The target is a ferredoxin from Saccharopolyspora, possibly one domain of it; ferredoxins are small iron-sulfur proteins that carry electrons. The binder is an antibody Fv, with its heavy chain variable domain called HC here and its light chain variable domain LC.

Target sequence: MRVTIDVQKCVGAGQCVFAAGDVFDQDDADGTVRLLAGGHDAAVSAGHEEAVLEAARLCPSGAVTVTT

Starting binder sequence: VH: QVQLQESGPGLVKPSETLSLTCTVSGGSSSFNKYPRGWIRQPPGKGLEWIGSINRSRRTFYNPSLKSRVTISVDTSKNQFSLKMNSMTAADTAVYYCARGPEVRRGGRPVSLLDLFAYWGQGTLVTVSS VL: QSALTQPPSVSGAPGQRVAISCTGSSANIGGYGFIHWYQQLPRTAPKLLIYGYTYRPSGVPDRFSGSQSGTSASLVITGLQPEDEADYFCQSFDIIKLANVFGTGTKVTVL

Predicted starting complex, target first:
């Protein structure tokens, strides 16, 4: 599983970060989503897949998307 | 402890502008990191969210009120304010200011735009001719 | 327009279980976000009771619990006590309108 973030689509609501706090962080300046691994695309470990899927469901704007 | 206090007039004439200020005191130094919002409640009725402002000063407004509402921040005074134009009798309500909670996930702070943990006592605003 | 519908009232005797429903009018309300719960005692400000589906802030008794499925949520109070007599509001964020929405409110009466 891979996860991709698009910061330009993020409103900074914090829901995705709350759902998967071991994968995502919230930018200090504007509250938008970041990957803890860095960048805008990362592999998702098996222990985090369910939380990442929930985070994607909470972000219908496309700020967080998942590919298998 | 984080405390919020509304201040402003209790009586406003029809068509005039309401101006309220919320002063935030106590707690840690991170005044700007948490969402701040205004919610109102007409007597004997439910809660209506008016609007919020986030850490980057982006504002979010109830679509039914957006044309007449402005929320602003004065970080030097730990204050945020509500202005609402063109007041009518239907705007008579208790006005609350509120702030989001301190939440942690994975050992790090998270601010949630949609959550209000600290509330002022509320101030009744009556719109009367 | 209230996009979150609650029953106007529920009642129970001390020690009983009551449940309060909160139903979103569409998938973008309650379906794409958390439903949170607030308690409002008479003549007081609302108090955060449940957030993020099931979380209780410090100081909220464990007899309060929340659940959410699809566009619906439920607040359950077990071991109902006289001090639980209050108004209860659910709340969610409409990600399309970028707006917070409170439910219609439920008065809990302790018999």
């Amino acid at each position: 599983m891979r996860v991709t973030i698009d910061v330009q689509k993020c409103v900074g609501a914090g829901q995705c970060v709350f759902a998967a706090g071991d994968v995502f962080d919230q930018d200090d300046a504007d509250g938008t989503v970041r990957l803890l691994a860095g960048g805008h695309d990362a592999a998702v470990s098996a222990g985090h897949e369910e939380a990442v899927l929930e985070a994607a469901r909470l972000c219908p704007s496309g700020a967080v998307t998942v590919t298998t | 402890q984080v405390q919020l206090q509304e201040s402003g007039p209790g009586l406003v004439k029809p068509s005039e502008t309401l101006s309220l200020t919320c002063t935030v005191s106590g707690g840690s130094s991170s005044f700007n990191k948490y969402p701040r919002g205004w919610i109102r409640q007409p007597p004997g009725k439910g809660l209506e969210w008016i609007g919020s402002i986030n850490r980057s000063r982006r504002t979010f407004y109830n679509p039914s009120l957006k044309s007449r509402v402005t929320i602003s921040v004065d970080t030097s005074k730990n204050q945020f304010s509500l202005k609402m134009n063109s007041m009518t009798a239907a705007d008579t309500a208790v006005y609350y200011c509120a702030r989001g909670p301190e939440v942690r996930r994975g050992g790090r702070p998270v601010s949630l735009l949609d959550l209000f943990a600290y509330w002022g006592q509320g101030t009744l605003v009556t719109v009367s001719s | 327009q209230s996009a979150l519908t609650q029953p106007p009232s529920v009642s129970g005797a001390p020690g009983q279980r009551v449940a309060i429903s909160c139903t979103g009018s569409s998938a973008n309300i309650g379906g794409y976000g958390f439903i949170h719960w607030y308690q409002q005692l008479p003549r007081t400000a609302p108090k955060l009771l449940i957030y993020g589906y099931t979380y209780r802030p410090s100081g909220v008794p464990d007899r309060f619990s929340g659940s959410q499925s699809g566009t619906s949520a439920s607040l359950v109070i077990t071991g109902l006590q006289p001090e639980d007599e209050a108004d209860y509001f659910c709340q969610s964020f409409d990600i399309i309108k970028l707006a917070n929405v409170f439910g219609t409110g439920t008065k809990v009466t302790v018999l």

Residues are numbered straight along each chain. The site on the target runs from V11 to G31, with L36 and a second patch, E54 to P60, beside it. It mixes greasy residues (V11, V17, F18, L58, P60) with a run of acidic ones (D22, D25, D27, D28, D30). In the starting model, HC R55 and HC R108 reach the acidic stretch, HC V110 and HC L112 cover the ground around F18, and LC tyrosines and F34 sit over F18, E54 and L58. All of this is computed, not measured: the structures are models, and each verdict on binding comes from how a structure prediction model rates the interface.

Could LC F34Y cost the binder some of its grip on the target? No, the predicted grip tightens, and Y34 joins the parent sequence. This CDR-L1 residue sits against the target's helices. F34 packs on Q15, F18 and L58; Y34 keeps F18 and L58 and trades Q15 for A19. Tyrosine keeps the aromatic ring and adds a polar hydroxyl, which may suit a patch that is part greasy, part polar. The contacts alone don't show a clear source for the gain.

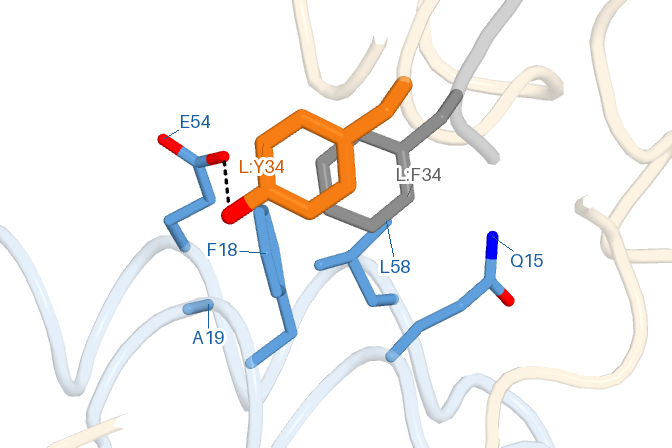
LC F34Y with target residues Q15, F18, A19, E54 and L58; the old side chain is gray, the new one orange and the target blue. These views use one predicted model apiece and draw its polar contacts as dashes; the text follows the consensus of the predictions, so the two can differ.

Say we engineer HC S56Y/R58F into the binder. Gain, loss, or no real change in binding? A large predicted loss, so the parent sequence stands. Both residues are in CDR-H2. S56 packs on D30 alone, while Y56 spreads over D28, A29, D30 and G31 and bonds to the backbone of D27. R58 leaves V11, and F58 packs on D30 instead. Nearby, N54 loses its hydrogen bond to the backbone of V11, and R55 loses some of its hold on D28 and D30. The new tyrosine contacts may come at the expense of these older ones, but the pair can't be separated.

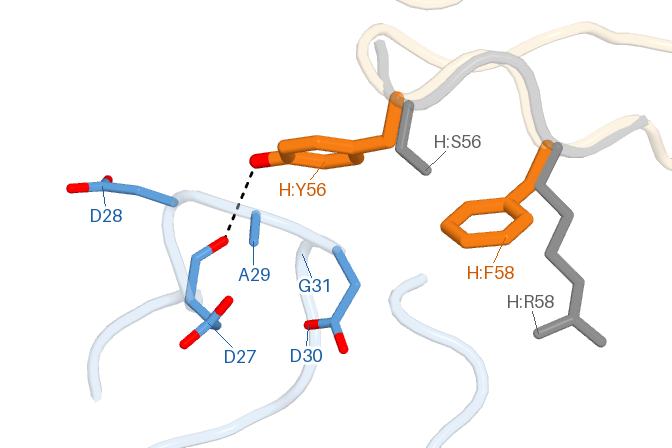
HC S56Y and HC R58F beside target residues D27, D28, A29, D30 and G31, with the old binder laid onto the new pose.

Does the HC N54F/LC Y34T design bind the target less well than the parent sequence? Yes, much less well, by prediction, and neither substitution is kept. In CDR-H2, N54 bonds to the backbone of V11, whereas F54 makes only marginal contact with G12, D30 and G31. In CDR-L1, Y34 packs on F18, A19 and L58, and T34 does little more than graze Q15. Threonine is small and has no ring, so it probably can't cover the greasy ground tyrosine does. How the loss divides between the two chains is unknown.

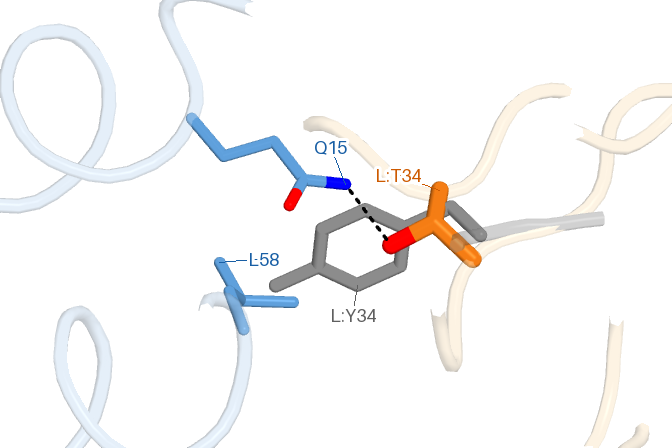
LC Y34T near target residues Q15 and L58, with the old binder laid onto the new pose.

Is binding to the target diminished in the LC Y32G design? Yes, it is predicted to be diminished, and Y32 stays. This CDR-L1 residue sits near R57 and P60, and in the parent sequence its backbone bonds to R57. G32 loses that bond and has only slight contact with R57 and L58. Glycine has no side chain, so the likely cost is the tyrosine's bulk along with the bond. HC N54 also loses its bond to V11 in this model, so the damage may not be purely local.

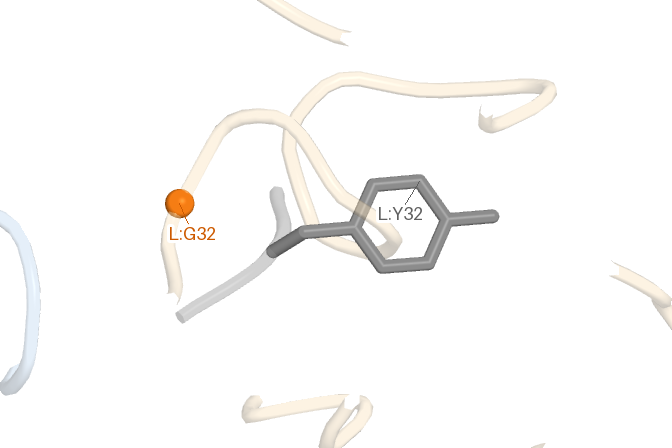
LC Y32G, where no target residue is close enough to be drawn.

Could LC G33L/L98V cost the binder some of its grip on the target? Yes, the predicted grip loosens, and the parent sequence is unchanged. L33, in CDR-L1, packs on Q15 and L58, where G33 only brushes them. In CDR-L3, L98 and V98 both have just a light touch on V11. The visible losses are on the other chain: HC N54, R58 and F60 all let go of V11. A bulkier residue at LC 33 may shift how the two chains share the site, though the pair doesn't show which substitution is responsible.

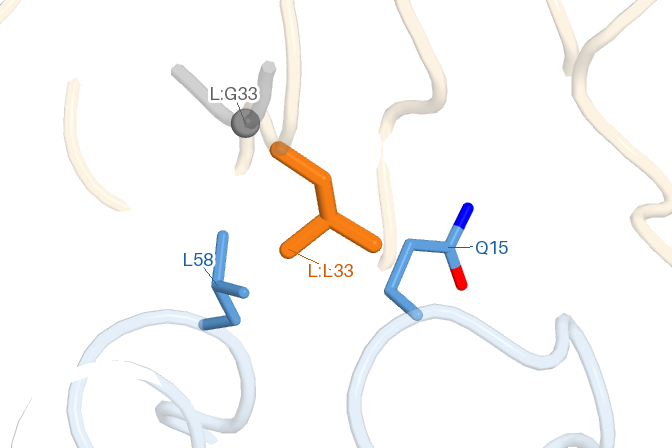
LC G33L with target residues Q15 and L58.

Say we engineer LC Y32G/Y34F into the binder. Gain, loss, or no real change in binding? A large predicted loss, and both tyrosines remain. G32 again gives up the backbone bond to R57, keeping slight contact with E54 and L58. F34 holds F18, A19 and L58 and even adds Q15. Y32G alone gives a plainer loss than this, so removing the hydroxyl at 34 probably adds to the harm, even though the packing looks fuller.

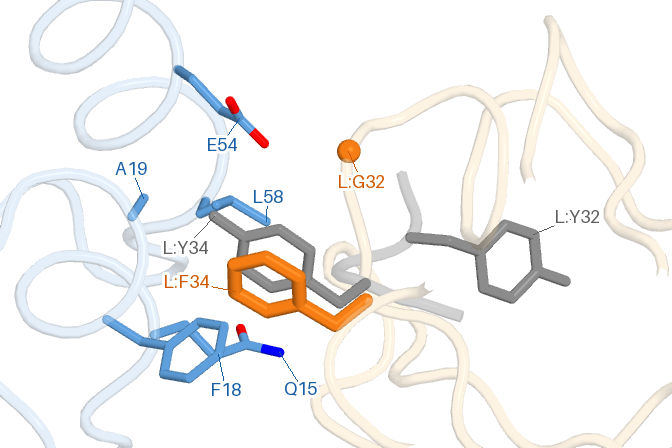
LC Y34F and LC Y32G with target residues Q15, F18, A19, E54 and L58.

Does the HC R58I/LC Y34F design bind the target less well than the parent sequence? Yes, less well, by prediction, so neither substitution goes forward. R58, in CDR-H2, packs on V11; I58 has no steady contact with the target. F34 once more packs on Q15, F18, A19 and L58. Isoleucine is shorter than arginine, which may be why it falls short of V11. Either change could contribute to the loss.

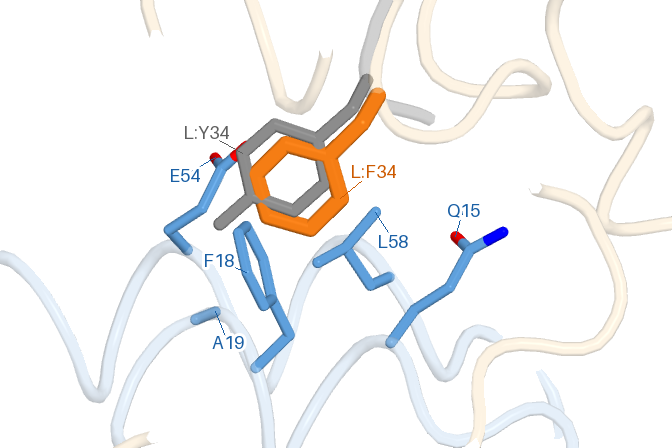
LC Y34F with target residues Q15, F18, A19, E54 and L58.

Is binding to the target diminished in the HC F60P/G106S design? Yes, strongly diminished in the prediction, and the parent sequence holds. F60, in CDR-H2, packs on V11, and P60 has no steady contact. In CDR-H3, G106 lies close to G21 and D22 with little contact, and S106 gains a hydrogen bond to D22. That new bond doesn't rescue the design. Losing the phenylalanine's greasy bulk is one plausible cause, but G106S is not tested alone.

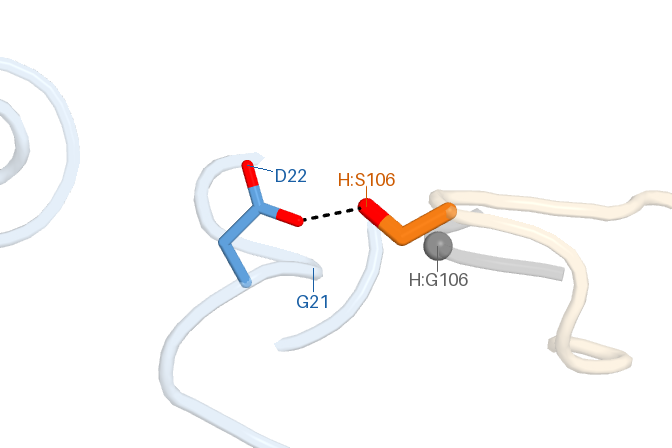
HC G106S with target residues G21 and D22.

Could HC R55S/LC Y51F cost the binder some of its grip on the target? Yes, the predicted grip loosens, and both original residues stay. In CDR-H2, R55 bonds to the backbone of D27 and D28 and packs on A29, D30 and G31. S55 keeps only one bond, to the backbone of A29. In the LC framework, Y51 and F51 both pack on F18. Arginine's length and positive charge suit this acidic stretch, so its removal is the likelier cause, though not a proven one.

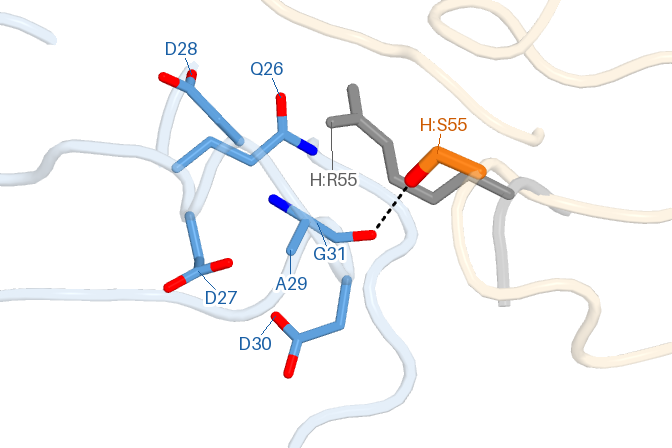
HC R55S with target residues Q26, D27, D28, A29, D30 and G31.

Say we engineer HC R108S/S111T into the binder. Gain, loss, or no real change in binding? A predicted gain, and both substitutions enter the parent sequence. In CDR-H3, R108 has a salt bridge with D25, a bond to the backbone of G21 and packing on L36. S108 gives up the salt bridge and L36, but pairs backbone to backbone with G21, and its side chain bonds to the backbone of G21 and F24. T111 keeps S111's backbone bond to Q26 and adds one from its side chain. A small polar residue may let the loop sit closer here; the pair shares the credit.

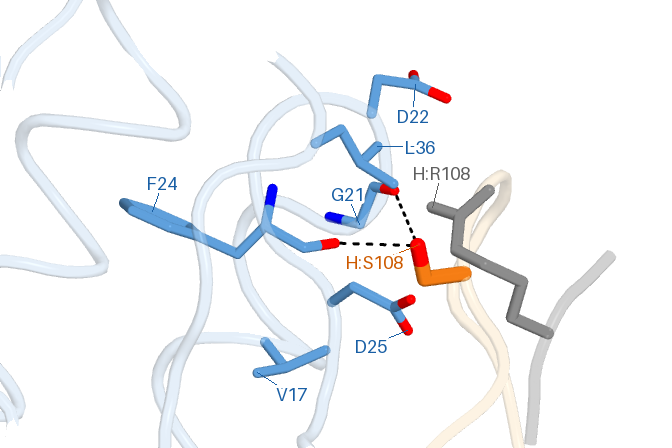
HC R108S with target residues V17, G21, D22, F24, D25 and L36.

Does the HC V110Q design bind the target less well than the parent sequence? Yes, much less well, by prediction, so V110 stays. This CDR-H3 valine packs on G14, V17, F18 and Q26; Q110 keeps only V17. The neighboring S108 also loses its side-chain bonds to the backbone of G21 and F24. Glutamine is polar and longer, which probably suits this largely greasy patch poorly. As the only substitution in the design, it accounts for the whole loss.

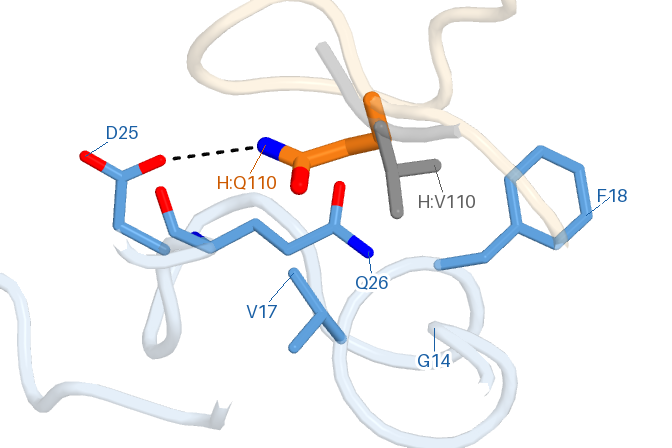
HC V110Q with target residues G14, V17, F18, D25 and Q26.

Is binding to the target diminished in the HC L112M design? No, it is predicted to be undiminished, but with no gain the parent sequence keeps L112. L112, in CDR-H3, packs on G14 and F18, and M112 packs on both and on Q15. HC T111 loses its side-chain bond to Q26, while D114 gains packing on Q15. Leucine and methionine are similar in size and both greasy, which fits the even result.

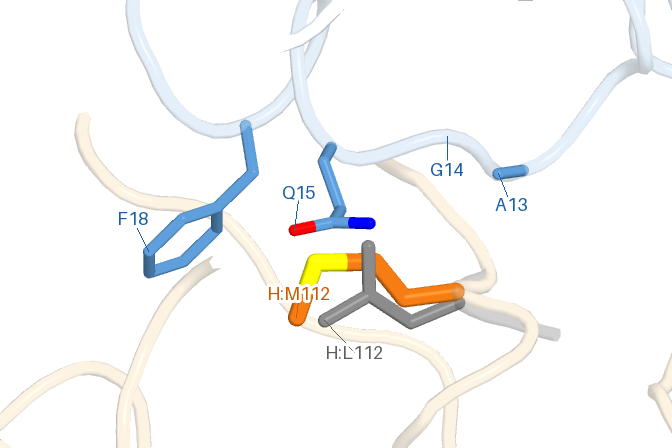
HC L112M with target residues A13, G14, Q15 and F18.

Could HC F60V/LC L98F cost the binder some of its grip on the target? Yes, the predicted grip loosens greatly, and neither substitution is kept. F60 has a slight contact with V11, and V60 has none that is steady. L98, in CDR-L3, packs on V11, and F98 loses it. V11 is therefore left without either partner. This design can't say which loss matters more.

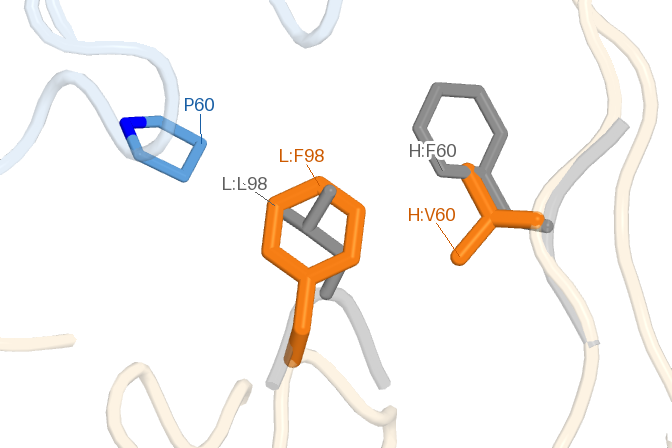
LC L98F and HC F60V near target residue P60, with the old binder laid onto the new pose.

Say we engineer HC F60Y/L112Q into the binder. Gain, loss, or no real change in binding? A large predicted loss, and the parent sequence stands. F60 lightly touches V11, and L112 packs on G14 and F18. The model can't settle reliably on where Y60 or Q112 sits, so there are no new contacts to read. Polar glutamine in place of greasy leucine near F18 is a reasonable suspect, but the contacts don't explain the result.

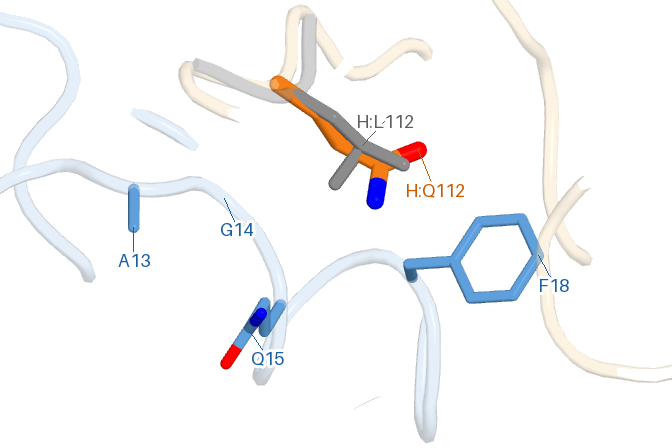
HC L112Q with target residues A13, G14, Q15 and F18.

Does the LC Y32F design bind the target less well than the parent sequence? No, just as well, by prediction, and Y32 is retained. In this parent model Y32 packs on P60; F32 instead has a backbone bond to R57. Phenylalanine keeps the aromatic ring that glycine lacks, so the ring probably matters more here than the hydroxyl.

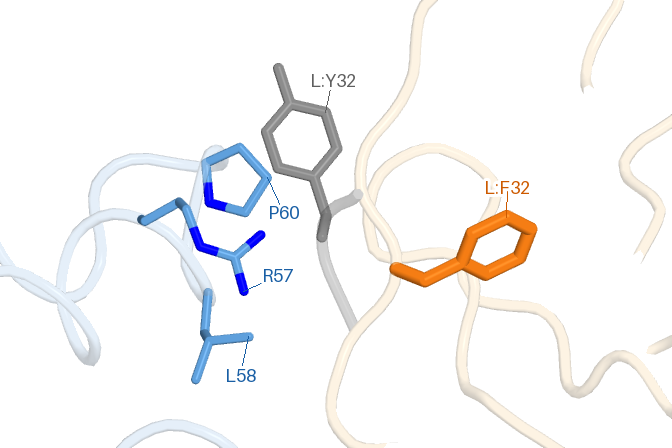
LC Y32F with target residues R57, L58 and P60.

Is binding to the target diminished in the HC R104Y/LC Y34Q design? Yes, severely in the prediction, and both substitutions are dropped. HC residue 104, in CDR-H3, has only a slight contact with F18 as arginine or tyrosine. LC Y34 packs on Q15, F18, A19 and L58 and bonds to E54; Q34 keeps F18 alone. Glutamine is polar but has no ring, so lost aromatic packing is the likely main cost, with some doubt because R104Y comes along.

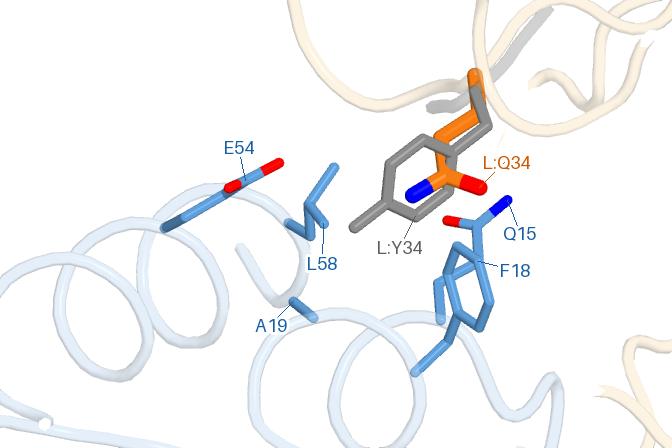
LC Y34Q with target residues Q15, F18, A19, E54 and L58.

Could HC G107Y/LC F93L cost the binder some of its grip on the target? No, the predicted grip tightens, and both substitutions join the parent sequence. In CDR-H3, G107 has a backbone bond to D22; Y107 keeps it and adds packing on L36, a residue R108 used to cover. In CDR-L3, F93 packs on A13 and L93 on Q15. The tyrosine's added greasy surface may help, but the two changes aren't tested apart.

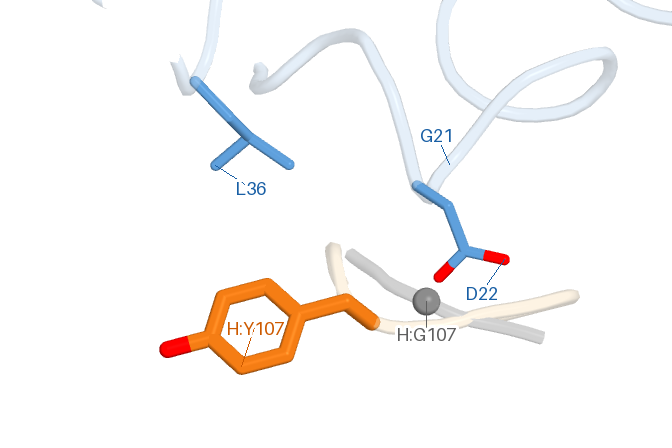
HC G107Y with target residues G21, D22 and L36.

Say we engineer LC L98F into the binder. Gain, loss, or no real change in binding? No real change is predicted, and L98 stays. L98 packs on V11; F98 packs on V11 and adds A13. Both side chains are greasy, which fits the tie. Because L98F is harmless here, the heavy loss seen with HC F60V/LC L98F more likely traces to F60V, though the parent sequence has changed in between.

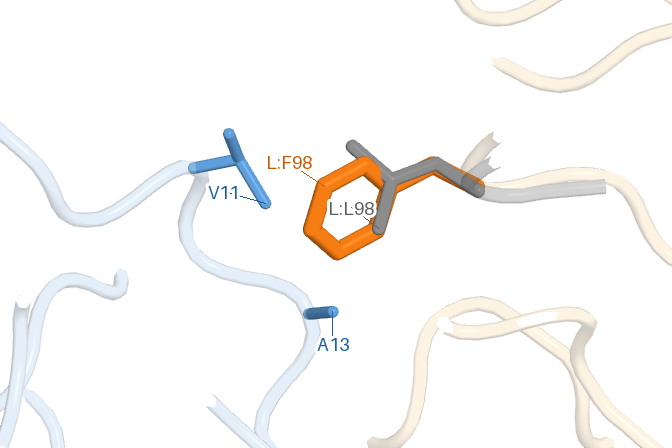
LC L98F with target residues V11 and A13.

The best design overall is therefore the parent sequence carrying LC F34Y, HC R108S/S111T and HC G107Y/LC F93L, predicted to bind far better than the starting binder.

Final binder sequence: VH: QVQLQESGPGLVKPSETLSLTCTVSGGSSSFNKYPRGWIRQPPGKGLEWIGSINRSRRTFYNPSLKSRVTISVDTSKNQFSLKMNSMTAADTAVYYCARGPEVRRGYSPVTLLDLFAYWGQGTLVTVSS VL: QSALTQPPSVSGAPGQRVAISCTGSSANIGGYGYIHWYQQLPRTAPKLLIYGYTYRPSGVPDRFSGSQSGTSASLVITGLQPEDEADYFCQSLDIIKLANVFGTGTKVTVL

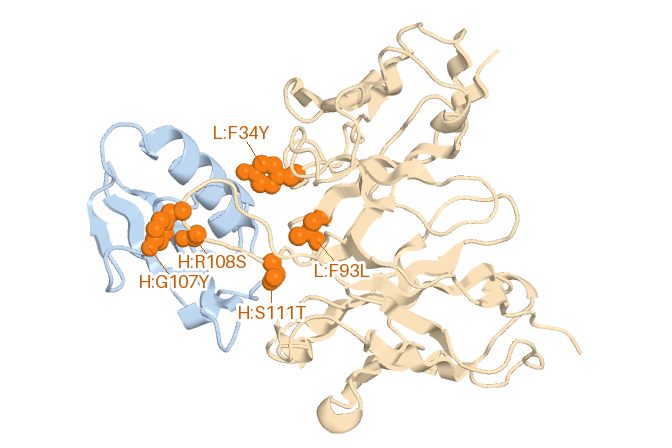
The whole final complex, with the target pale blue, the binder pale orange and the side chains that differ from the start shown as orange spheres.

What does this target want from a binder? The predictions favor a greasy HC CDR-H3 core over G14 and F18: valine at 110, where glutamine alone is very costly, and leucine or methionine at 112. Around it, they favor serine at HC 108 and threonine at 111 for bonds to G21, F24 and Q26, and tyrosine at 107 over L36, though these gains come from paired substitutions. HC R55 looks worth keeping against the acidic D27 to D30 stretch. HC N54, R58 and F60 all meet V11, and every design that changes one of them does worse, always with a second substitution present. On the LC, position 32 wants an aromatic ring, and 34 seems to want tyrosine specifically, since phenylalanine, threonine and glutamine all appear in weaker designs. LC 98 accepts leucine or phenylalanine. The things to avoid are polar side chains facing F18 without a ring, glycine at LC 32, and new contacts bought by giving up the hold on V11.